A lone tryptophan sits among helices rich in alanine and arginine on this target, a transcriptional regulator with an LmrA/YxaF-like C-terminal domain from an Actinomycetota bacterium.

Target sequence: MFTNGVTILEGASFERGCPVGTPAASGDDDDLRTAAAEVFTRWSKAISRAARREGRSPRSADDLGTVLVSLYEGALLVARTEKSTRPMRSAAAAAGRLVAG

Starting minibinder, 92 residues: MEAKKISESAVEAFEKLLEKAESPEDIEEILEKLFEKVEKHSKSPKDQKLIKALFPEFLKEFKEFSKDNSEKEVKLFIKQLLKFIAFLIIFS

Folding the sequences together gives this model.
């Protein structure tokens, strides 16, 4: 059983395994893949731009954006496979160290 | 813990507000309030600076995403963004 602390991430994420982004009219896998890729790109770009505003070099900021999104999505995959919130908790702690560093 | 409990409760409240949103302006207001709440609960100066910088960038991405996507797709995008932000603040 999952604790309340990470239960919010549990529902749709655990059952689906993929982020949101299903186009309303499409059953096409290319449309789902394109929508998911767009979400990942937008999140990593937003993080990178924010990190640059906070003084990170362009390379470091891009790496942070990519790594945080990758870490989140990888933790969701593992959590779904294990039916456990532990991968999400571990990933969150690692993300905190990356942001601080 | 209290910080973890607050972030969990905040996301649930914002998801309910998102379900009631009827316009892009409603969604922008929800995002603004979410980031204000996250910033106020951040205790680290480094985290607080990043959170302040993140809001305008995610708002920009929301506006660009909404140009080519339906209201339903936009709400799903924002719902997943709420979960991603909760993930980011759990580490603080």
């Amino acid at each position: 059983m999952f604790t309340n602390g990470v239960t919010i991430l549990e529902g749709a994420s655990f059952e689906r395994g993929c982020p949101v982004g299903t186009p309303a009219a499409s059953g096409d896998d290319d449309d789902l893949r394109t929508a998911a890729a767009e979400v990942f790109t937008r999140w990593s770009k937003a993080i990178s731009r924010a990190a640059r505003r906070e003084g990170r070099s362009p390379r470091s900021a891009d790496d942070l954006g990519t790594v945080l999104v990758s870490l989140y999505e990888g933790a969701l995959l593992v959590a779904r496979t294990e039916k456990s919130t532990r991968p999400m908790r571990s990933a969150a702690a690692a993300a905190g160290r990356l942001v601080a560093g | 813990m209290e910080a973890k409990k607050i972030s969990e409760s905040a996301v649930e409240a914002f998801e309910k507000l998102l379900e009631k949103a009827e316009s892009p302006e409603d969604i922008e207001e929800i995002l603004e309030k979410l980031f204000e709440k996250v910033e106020k609960h951040s205790k680290s100066p480094k985290d607080q600076k990043l959170i302040k910088a993140l809001f305008p960038e995610f708002l920009k991405e929301f506006k660009e995403f909404s140009k080519d996507n339906s209201e339903k797709e936009v709400k799903l995008f924002i719902k997943q963004l709420l979960k991603f932000i909760a993930f980011l603040i759990i580490f603080s």

Every structure and outcome here is a computed prediction, untested by experiment. The binder lays its third and fourth helices across the target surface around that tryptophan, Trp43. Each trial swaps binder residues in the parent sequence, meaning the best design so far.

## Trial 1: Positions 57, 58, 61 and 80

The swaps are Glu57 to Phe, Phe58 to Ala, Glu61 to Asp and Gln80 to Thr. The two glutamates form salt bridges with the target's Arg42, Arg49 and Arg53, while Phe58 and Gln80 rest against its Trp43. The predicted interface is far worse than the parent's, with no reliable pose. Removing one acid, shortening another and deleting a ring could each contribute.

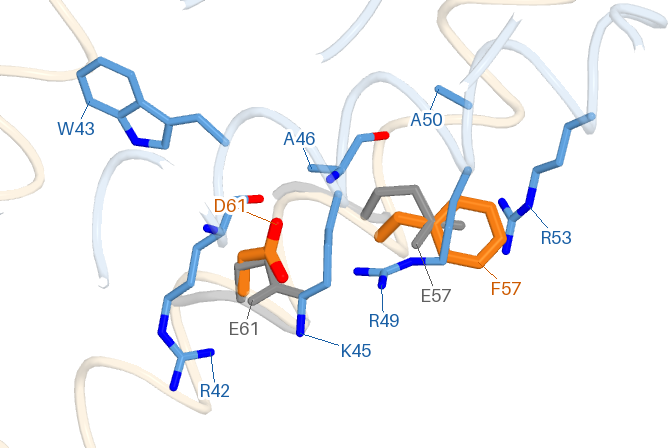
Glu57 to Phe and Glu61 to Asp, overlaid on the parent's pose near the target's Arg42, Arg49 and Arg53, with old side chains gray, new ones orange and target residues blue. In every panel, a dashed line is a polar contact in that particular model; the text follows the consensus of the predictions, so the two can differ.

## Trial 2: Position 11

Val11 to Ile changes a first-helix residue that grazes the target's Ile8. The swap produces no net change in predicted binding. The pose shifts and Ile11 finds no lasting partner, so the position seems peripheral.

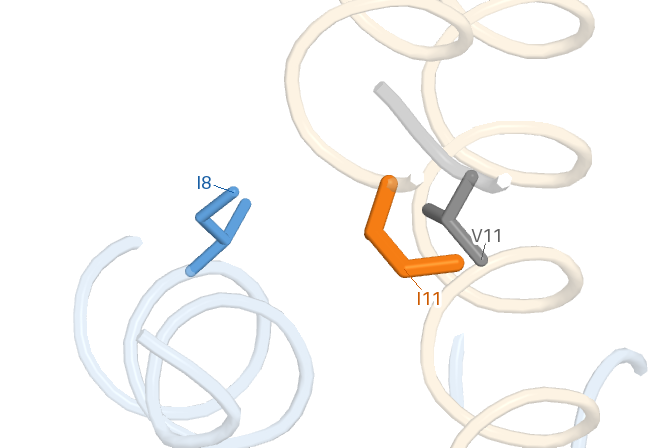
Val11 to Ile beside the target's Ile8.

## Trial 3: Positions 8, 57 and 87

This trial combines Glu8 to His, Glu57 to Trp and Phe87 to Leu. On the target, Glu8 touches Ile8, Glu57 pairs with arginines, and Phe87 nestles among Tyr72, Met88, Ala91, Ala92 and Ala95. Predicted affinity drops sharply, and no dependable pose emerges. Losing both salt bridges and a well-surrounded ring is a plausible cause.

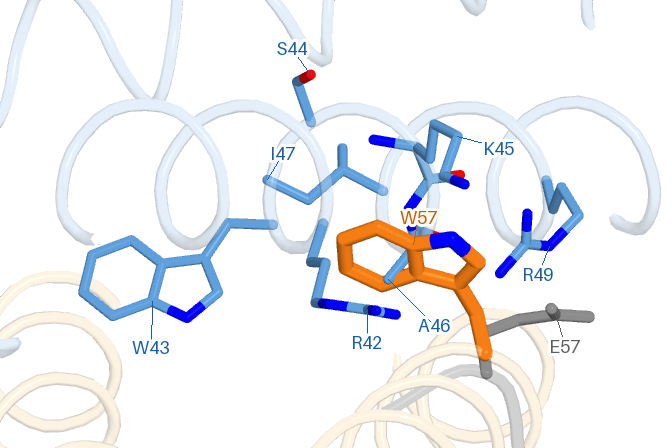
Glu57 to Trp, overlaid on the parent's pose near the target's Lys45, Ala46 and Arg49.

## Trial 4: Position 83

Lys83 to Gly removes a side chain that brushes the target's Leu9, Ala12, Ser13 and Tyr72. The variant is expected to bind on par with the parent. Gly83 stays faintly in touch with Tyr72. Elsewhere, the binder's Glu15 gains a salt bridge to the target's Arg16 and its Lys46 loses a hydrogen bond, changes that may cancel.

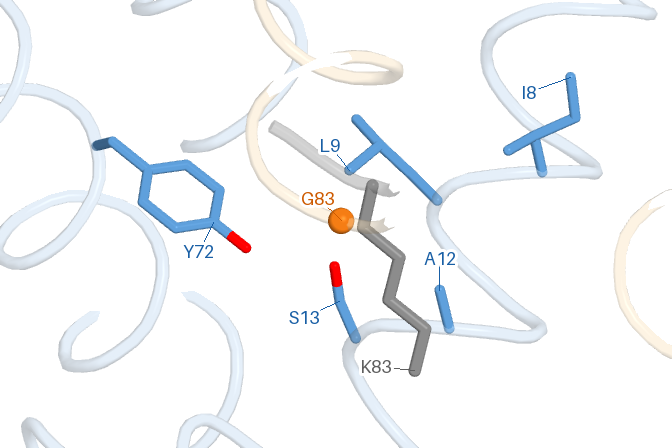
Lys83 to Gly near the target's Leu9, Ala12, Ser13 and Tyr72.

## Trial 5: Position 50

Leu50 to Phe enlarges a side chain lying against the target's Ala50 and Val99. The computed verdict on binding is favorable, and this variant becomes the parent sequence. Phe50 keeps the same partners. Small nonpolar residues leave room above a helix, and a broad ring probably covers this patch more fully.

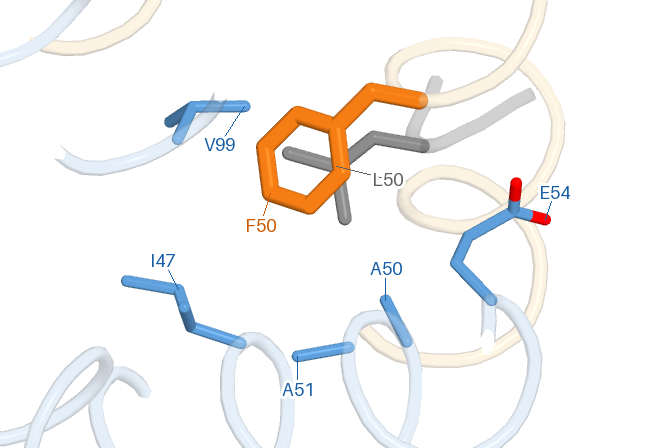
Leu50 to Phe near the target's Ala50, Ala51 and Val99.

## Trial 6: Position 91

Phe91 to Ala trims a ring that now leans on the target's Arg89 and Ala92. The modelled interface is about as good as the parent's, and the parent stays. Ala91 still meets the target's Ala92, joined by the binder's Ile90, so the ring appears dispensable.

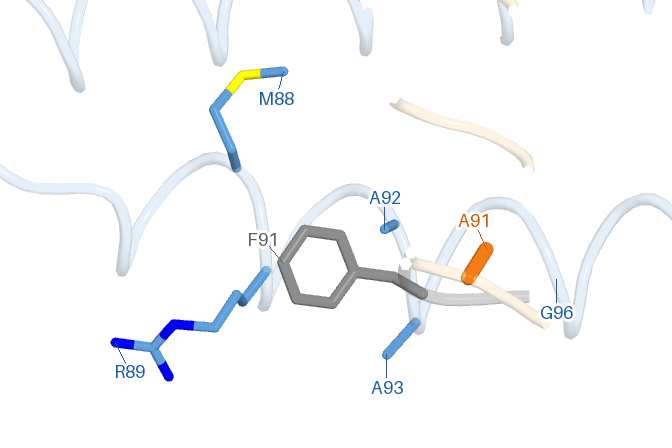
Phe91 to Ala near the target's Arg89 and Ala92.

## Trial 7: Position 61

Glu61 to Gln keeps the shape but removes the charge of a residue paired with the target's Arg42 and Arg49. The swap produces a loss in predicted binding. Gln61 hydrogen-bonds to Arg42, but both salt bridges vanish, and in the shifted pose the binder's Glu57 also releases Arg49. This single swap suggests that the basic patch needs a negative charge here.

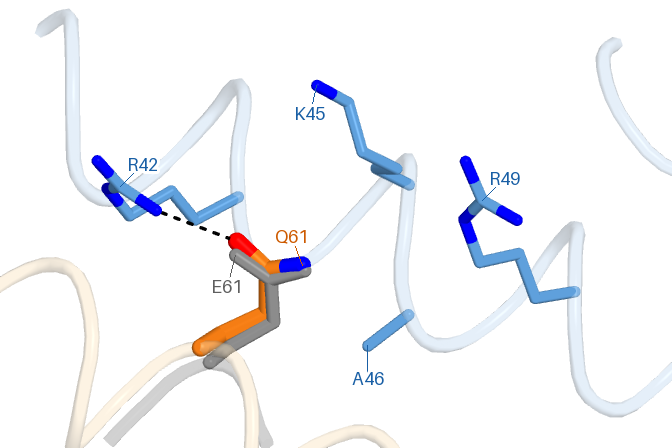
Glu61 to Gln near the target's Arg42, Lys45 and Arg49.

## Trial 8: Position 81

Leu81 to Met alters a side chain packed against the target's Trp43. Predicted affinity holds steady. The pose moves and Met81 only skims the ring, which suggests that close packing from this position is optional.

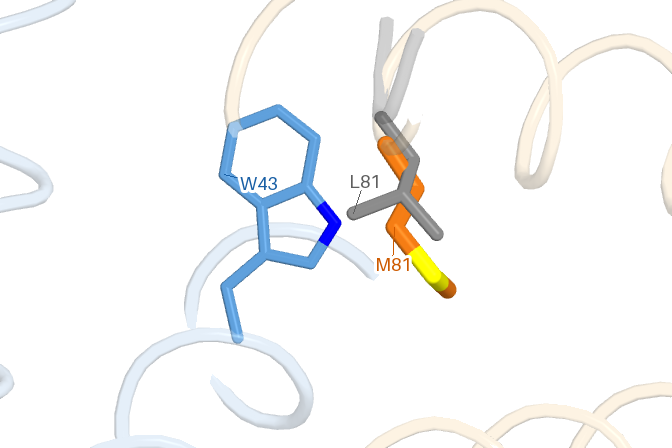
Leu81 to Met beside the target's Trp43.

## Trial 9: Positions 8, 57, 73 and 77

The swaps are Glu8 to Lys, Glu57 to Arg, Glu73 to Asp and Phe77 to His. Glu8 and Glu73 have no consistent partners in this parent. Glu57 bridges the target's Arg49 and Arg53, and Phe77 covers its Val39, Arg42 and Trp43. The variant is expected to bind far more weakly, and it has no credible pose. Arg57 would face like charges and His77 would put a polar ring in a packed site, so either may be responsible.

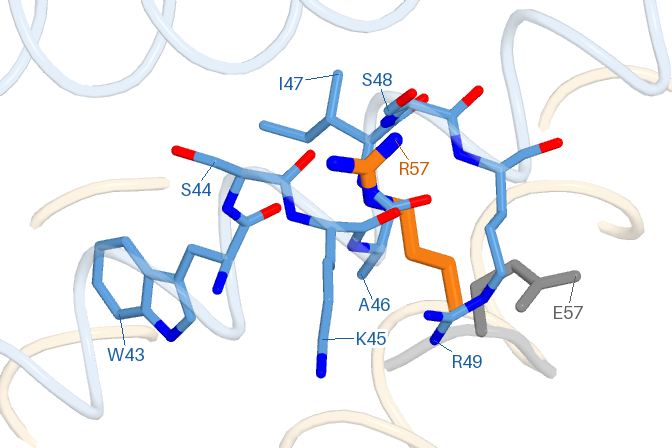
Glu57 to Arg, overlaid on the parent's pose near the target's Lys45, Ala46 and Arg49.

## Trial 10: Positions 61, 73, 77 and 91

Here Glu61 to Gln accompanies Glu73 to Gln, Phe77 to Trp and Phe91 to Asn. Glu73 is free, while the others hold the target's arginines, its Trp43 region and its Ala92, respectively. The predicted verdict is unfavorable. In a shifted pose, Gln61 lacks salt bridges, Trp77 only grazes Trp43, and Asn91 meets the target's Ala93. Gln61 is already costly alone, so the share of the other swaps is unknown.

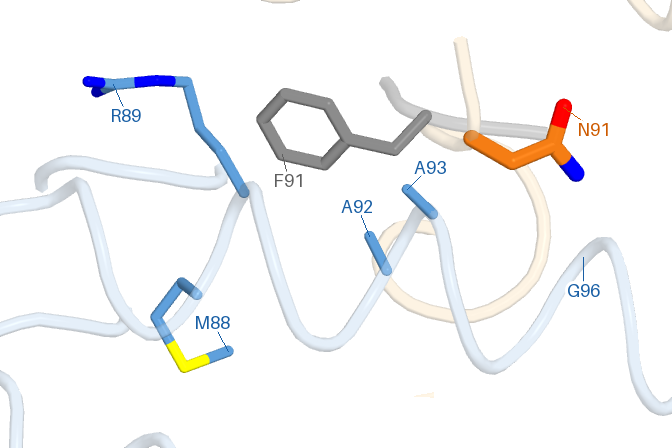
Phe91 to Asn near the target's Arg89, Ala92 and Ala93.

## Trial 11: Positions 53, 54, 58 and 87

This trial makes Ala53 to Ile, Leu54 to Tyr, Phe58 to Val and Phe87 to Leu. The first three lie along the target helix carrying Trp43, Ile47 and Ala50, and Phe87 sits by its Tyr72 and Met88. The computed interface is much poorer than the parent's, with no trustworthy pose. Enlarging two side chains while shrinking two others probably spoils the fit.

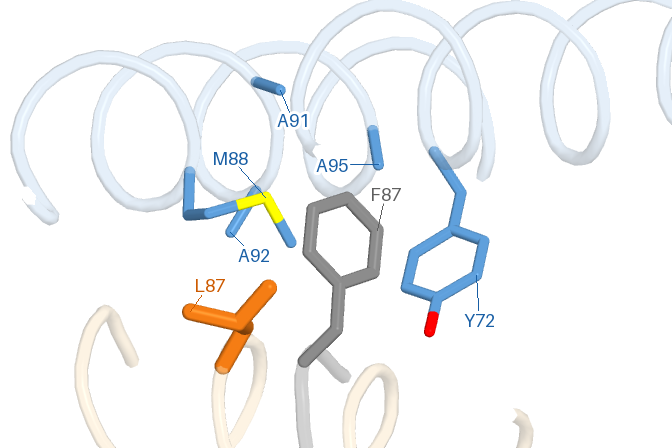
Phe87 to Leu, overlaid on the parent's pose among the target's Tyr72, Met88, Ala91, Ala92 and Ala95.

## Trial 12: Positions 12, 68 and 76

Glu12 to Lys, Asp68 to Lys and Leu76 to Ala all replace residues without steady target contact. Together they leave predicted binding about where it was, and none is kept for now. Lys12 and Ala76 remain free. Lys68 comes near the target's Arg42, a like-charge approach with no evident net cost.

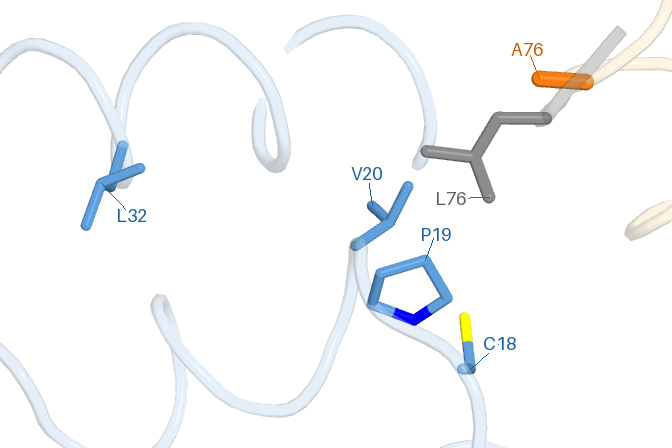
Leu76 to Ala, with the target's Pro19, Val20 and Leu32.

## Trial 13: Positions 1, 8, 54 and 87

The swaps are Met1 to Ser, Glu8 to Pro, Leu54 to Val and Phe87 to Tyr. The first two residues make no lasting contact, Leu54 packs against the target's Ile47 and Ala50, and Phe87 occupies the hollow by its Met88. Expected affinity falls steeply, and the pose is uncertain. Proline may disrupt the first helix, valine has less reach, and tyrosine adds a hydroxyl to a largely nonpolar site.

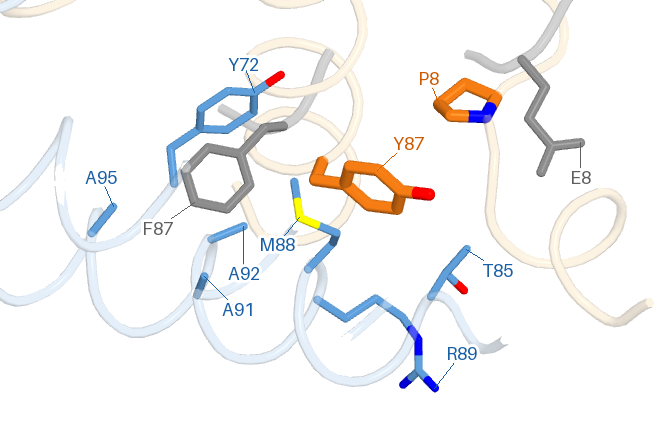
Phe87 to Tyr and Glu8 to Pro, with the target's Tyr72, Met88, Ala91 and Ala95.

## Trial 14: Positions 19, 56, 76 and 80

This trial joins Glu19 to Asn, Pro56 to Glu, Leu76 to Ala and Gln80 to Ala. Glu19 and Leu76 lack steady partners, Pro56 brushes the target's Arg53, and Gln80 rests on its Trp43. The variant is predicted to bind more strongly, and all four swaps enter the parent sequence.

As the pose shifts, Glu56 forms a salt bridge with Arg53, and Ala80 packs against the target's Pro19 and Trp43. The binder's Lys49 gives up its bridge to the target's Glu54. The new charge pair, a helix relieved of proline and a closer approach at position 80 could all help, though none is tested alone.

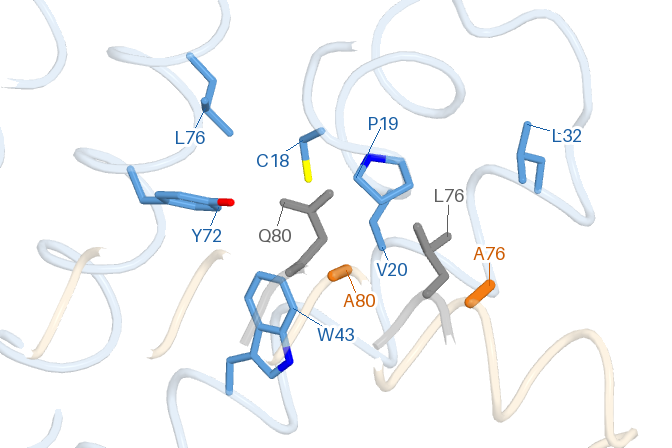
Gln80 to Ala and Leu76 to Ala, with the target's Pro19, Trp43 and Tyr72.

## Trial 15: Positions 68, 81 and 84

The swaps are Asp68 to Lys, Leu81 to Ser and Phe84 to Leu. Asp68 is free, Leu81 touches the target's Trp43, and Phe84 reaches its Trp43, Ile47, Leu68, Val69 and Tyr72. The modelled verdict is favorable, and all three are carried forward.

Ser81 hydrogen-bonds to Trp43, Leu84 keeps Trp43 and Tyr72, and Lys68 again nears the target's Arg42. The binder's Phe58 now reaches Ile47, and its Glu61 adds a bridge to the target's Lys45. Smaller side chains may let the neighbors settle closer, but the credit belongs to the set.

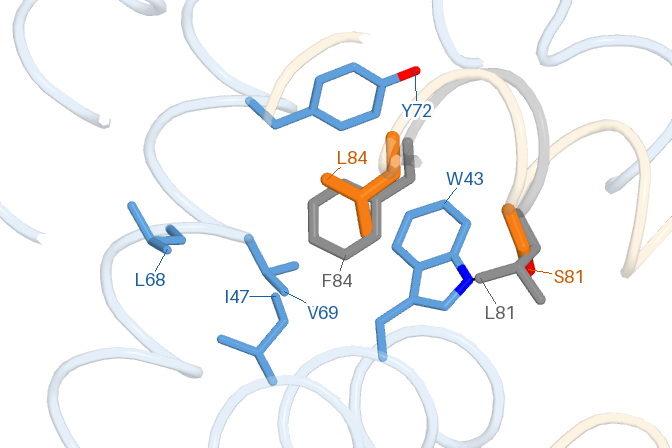
Phe84 to Leu and Leu81 to Ser near the target's Trp43, Ile47 and Tyr72.

## Trial 16: Positions 12, 18 and 91

Glu12 to Lys and Leu18 to Val change residues without steady target contact, while Phe91 to Ala shortens one lying on the target's Ala92. The predicted interface is better than the parent's, so this becomes the parent sequence. The pose shifts and Ala91 touches the target's Ala92 and Ala95, while Lys12 and Val18 remain free. Since Ala91 alone is neutral in an earlier parent, the contacts do not clearly explain the gain.

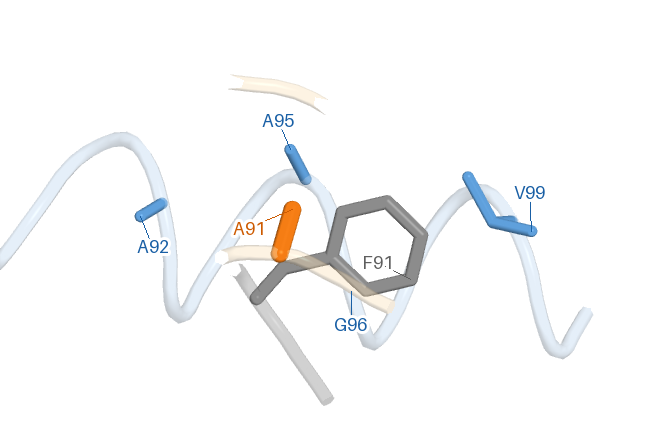
Phe91 to Ala near the target's Ala92, Ala95 and Val99.

## Trial 17: Positions 15, 49 and 72

The swaps are Glu15 to Met, Lys49 to Tyr and Lys72 to Asn. Glu15 has no steady partner, Lys49 skims the target's Glu54, and Lys72 skims its Val6 and Glu10. The trio produces a loss in predicted binding. Tyr49 packs against the target's Arg53 and Glu54 and hydrogen-bonds to the Arg53 backbone, while Met15 and Asn72 hold no partner. Added contact evidently guarantees nothing, and removing two lysines near target acids may outweigh it.

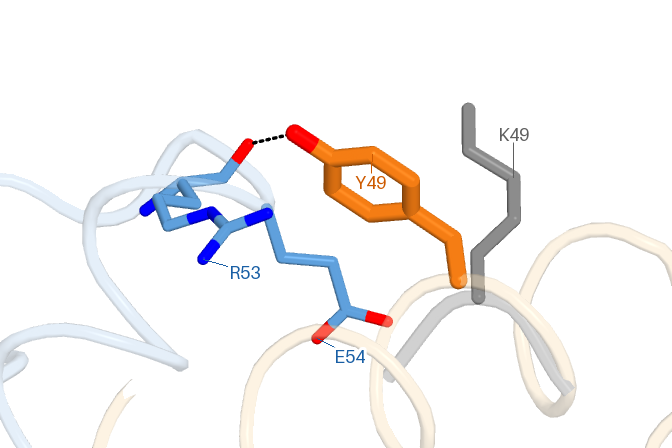
Lys49 to Tyr beside the target's Arg53 and Glu54.

## Trial 18: Positions 56, 57, 60 and 83

This trial makes Glu56 to Leu, Glu57 to His, Lys60 to Gln and Lys83 to Glu. Both glutamates pair with the target's Arg53, Lys60 is free, and Lys83 grazes the target's Tyr72. Computed affinity goes far down. His57 still packs against the target's Ala46, Arg49 and Ala50, but Leu56, Gln60 and Glu83 make only glancing contacts. Arg53 loses both salt bridges, the likeliest explanation.

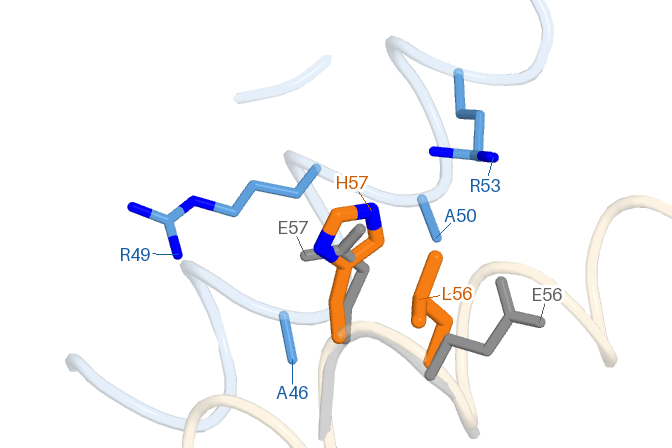
Glu57 to His and Glu56 to Leu near the target's Ala46, Arg49, Ala50 and Arg53.

## What this target asks of a binder

The best design comes from trial 16 and carries the swaps of trials 5, 14, 15 and 16. It has a confidently modelled interface and is predicted to bind far better than the start.

Final sequence: MEAKKISESAVKAFEKLVNKAESPEDIEEILEKLFEKVEKHSKSPKDQKFIKALFEEFLKEFKEFSKKNSEKEVKAFIKASLKLIAFLIIAS

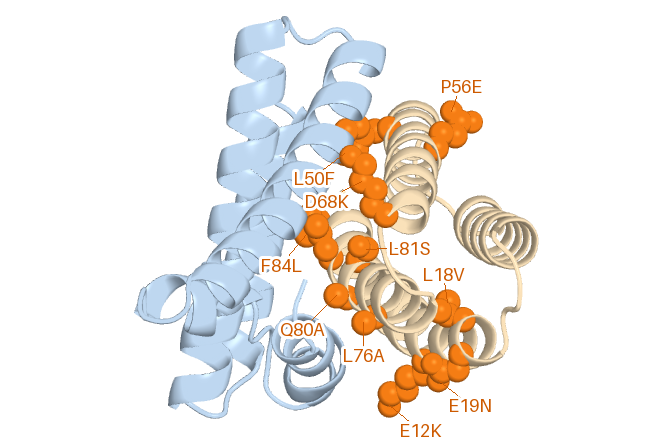
The final complex, with the target pale blue, the binder pale orange and side chains that differ from the start as orange spheres.

The predictions favor glutamates at binder positions 56, 57 and 61, facing the target's Arg42, Lys45, Arg49 and Arg53. The evidence is cleanest for Glu61. Every variant replacing Glu57 fares far worse, though each carries other swaps.

Beside these acids, the models favor nonpolar packing: binder Phe50 over the target's Ala50 and Val99, Leu54 against Ile47, Phe58 and Phe77 around Trp43, and Phe87 between Tyr72 and Met88. Only Phe50 is tested singly. Smaller residues suit binder positions 80, 81, 84 and 91 in the combinations tried, with Ser81 offering Trp43 a hydrogen bond.

The predictions argue against neutralizing or reversing the acids, and against reshaping several snug hydrophobic contacts at once. Extra bulk pays at position 50, but elsewhere more contact need not mean better predicted binding.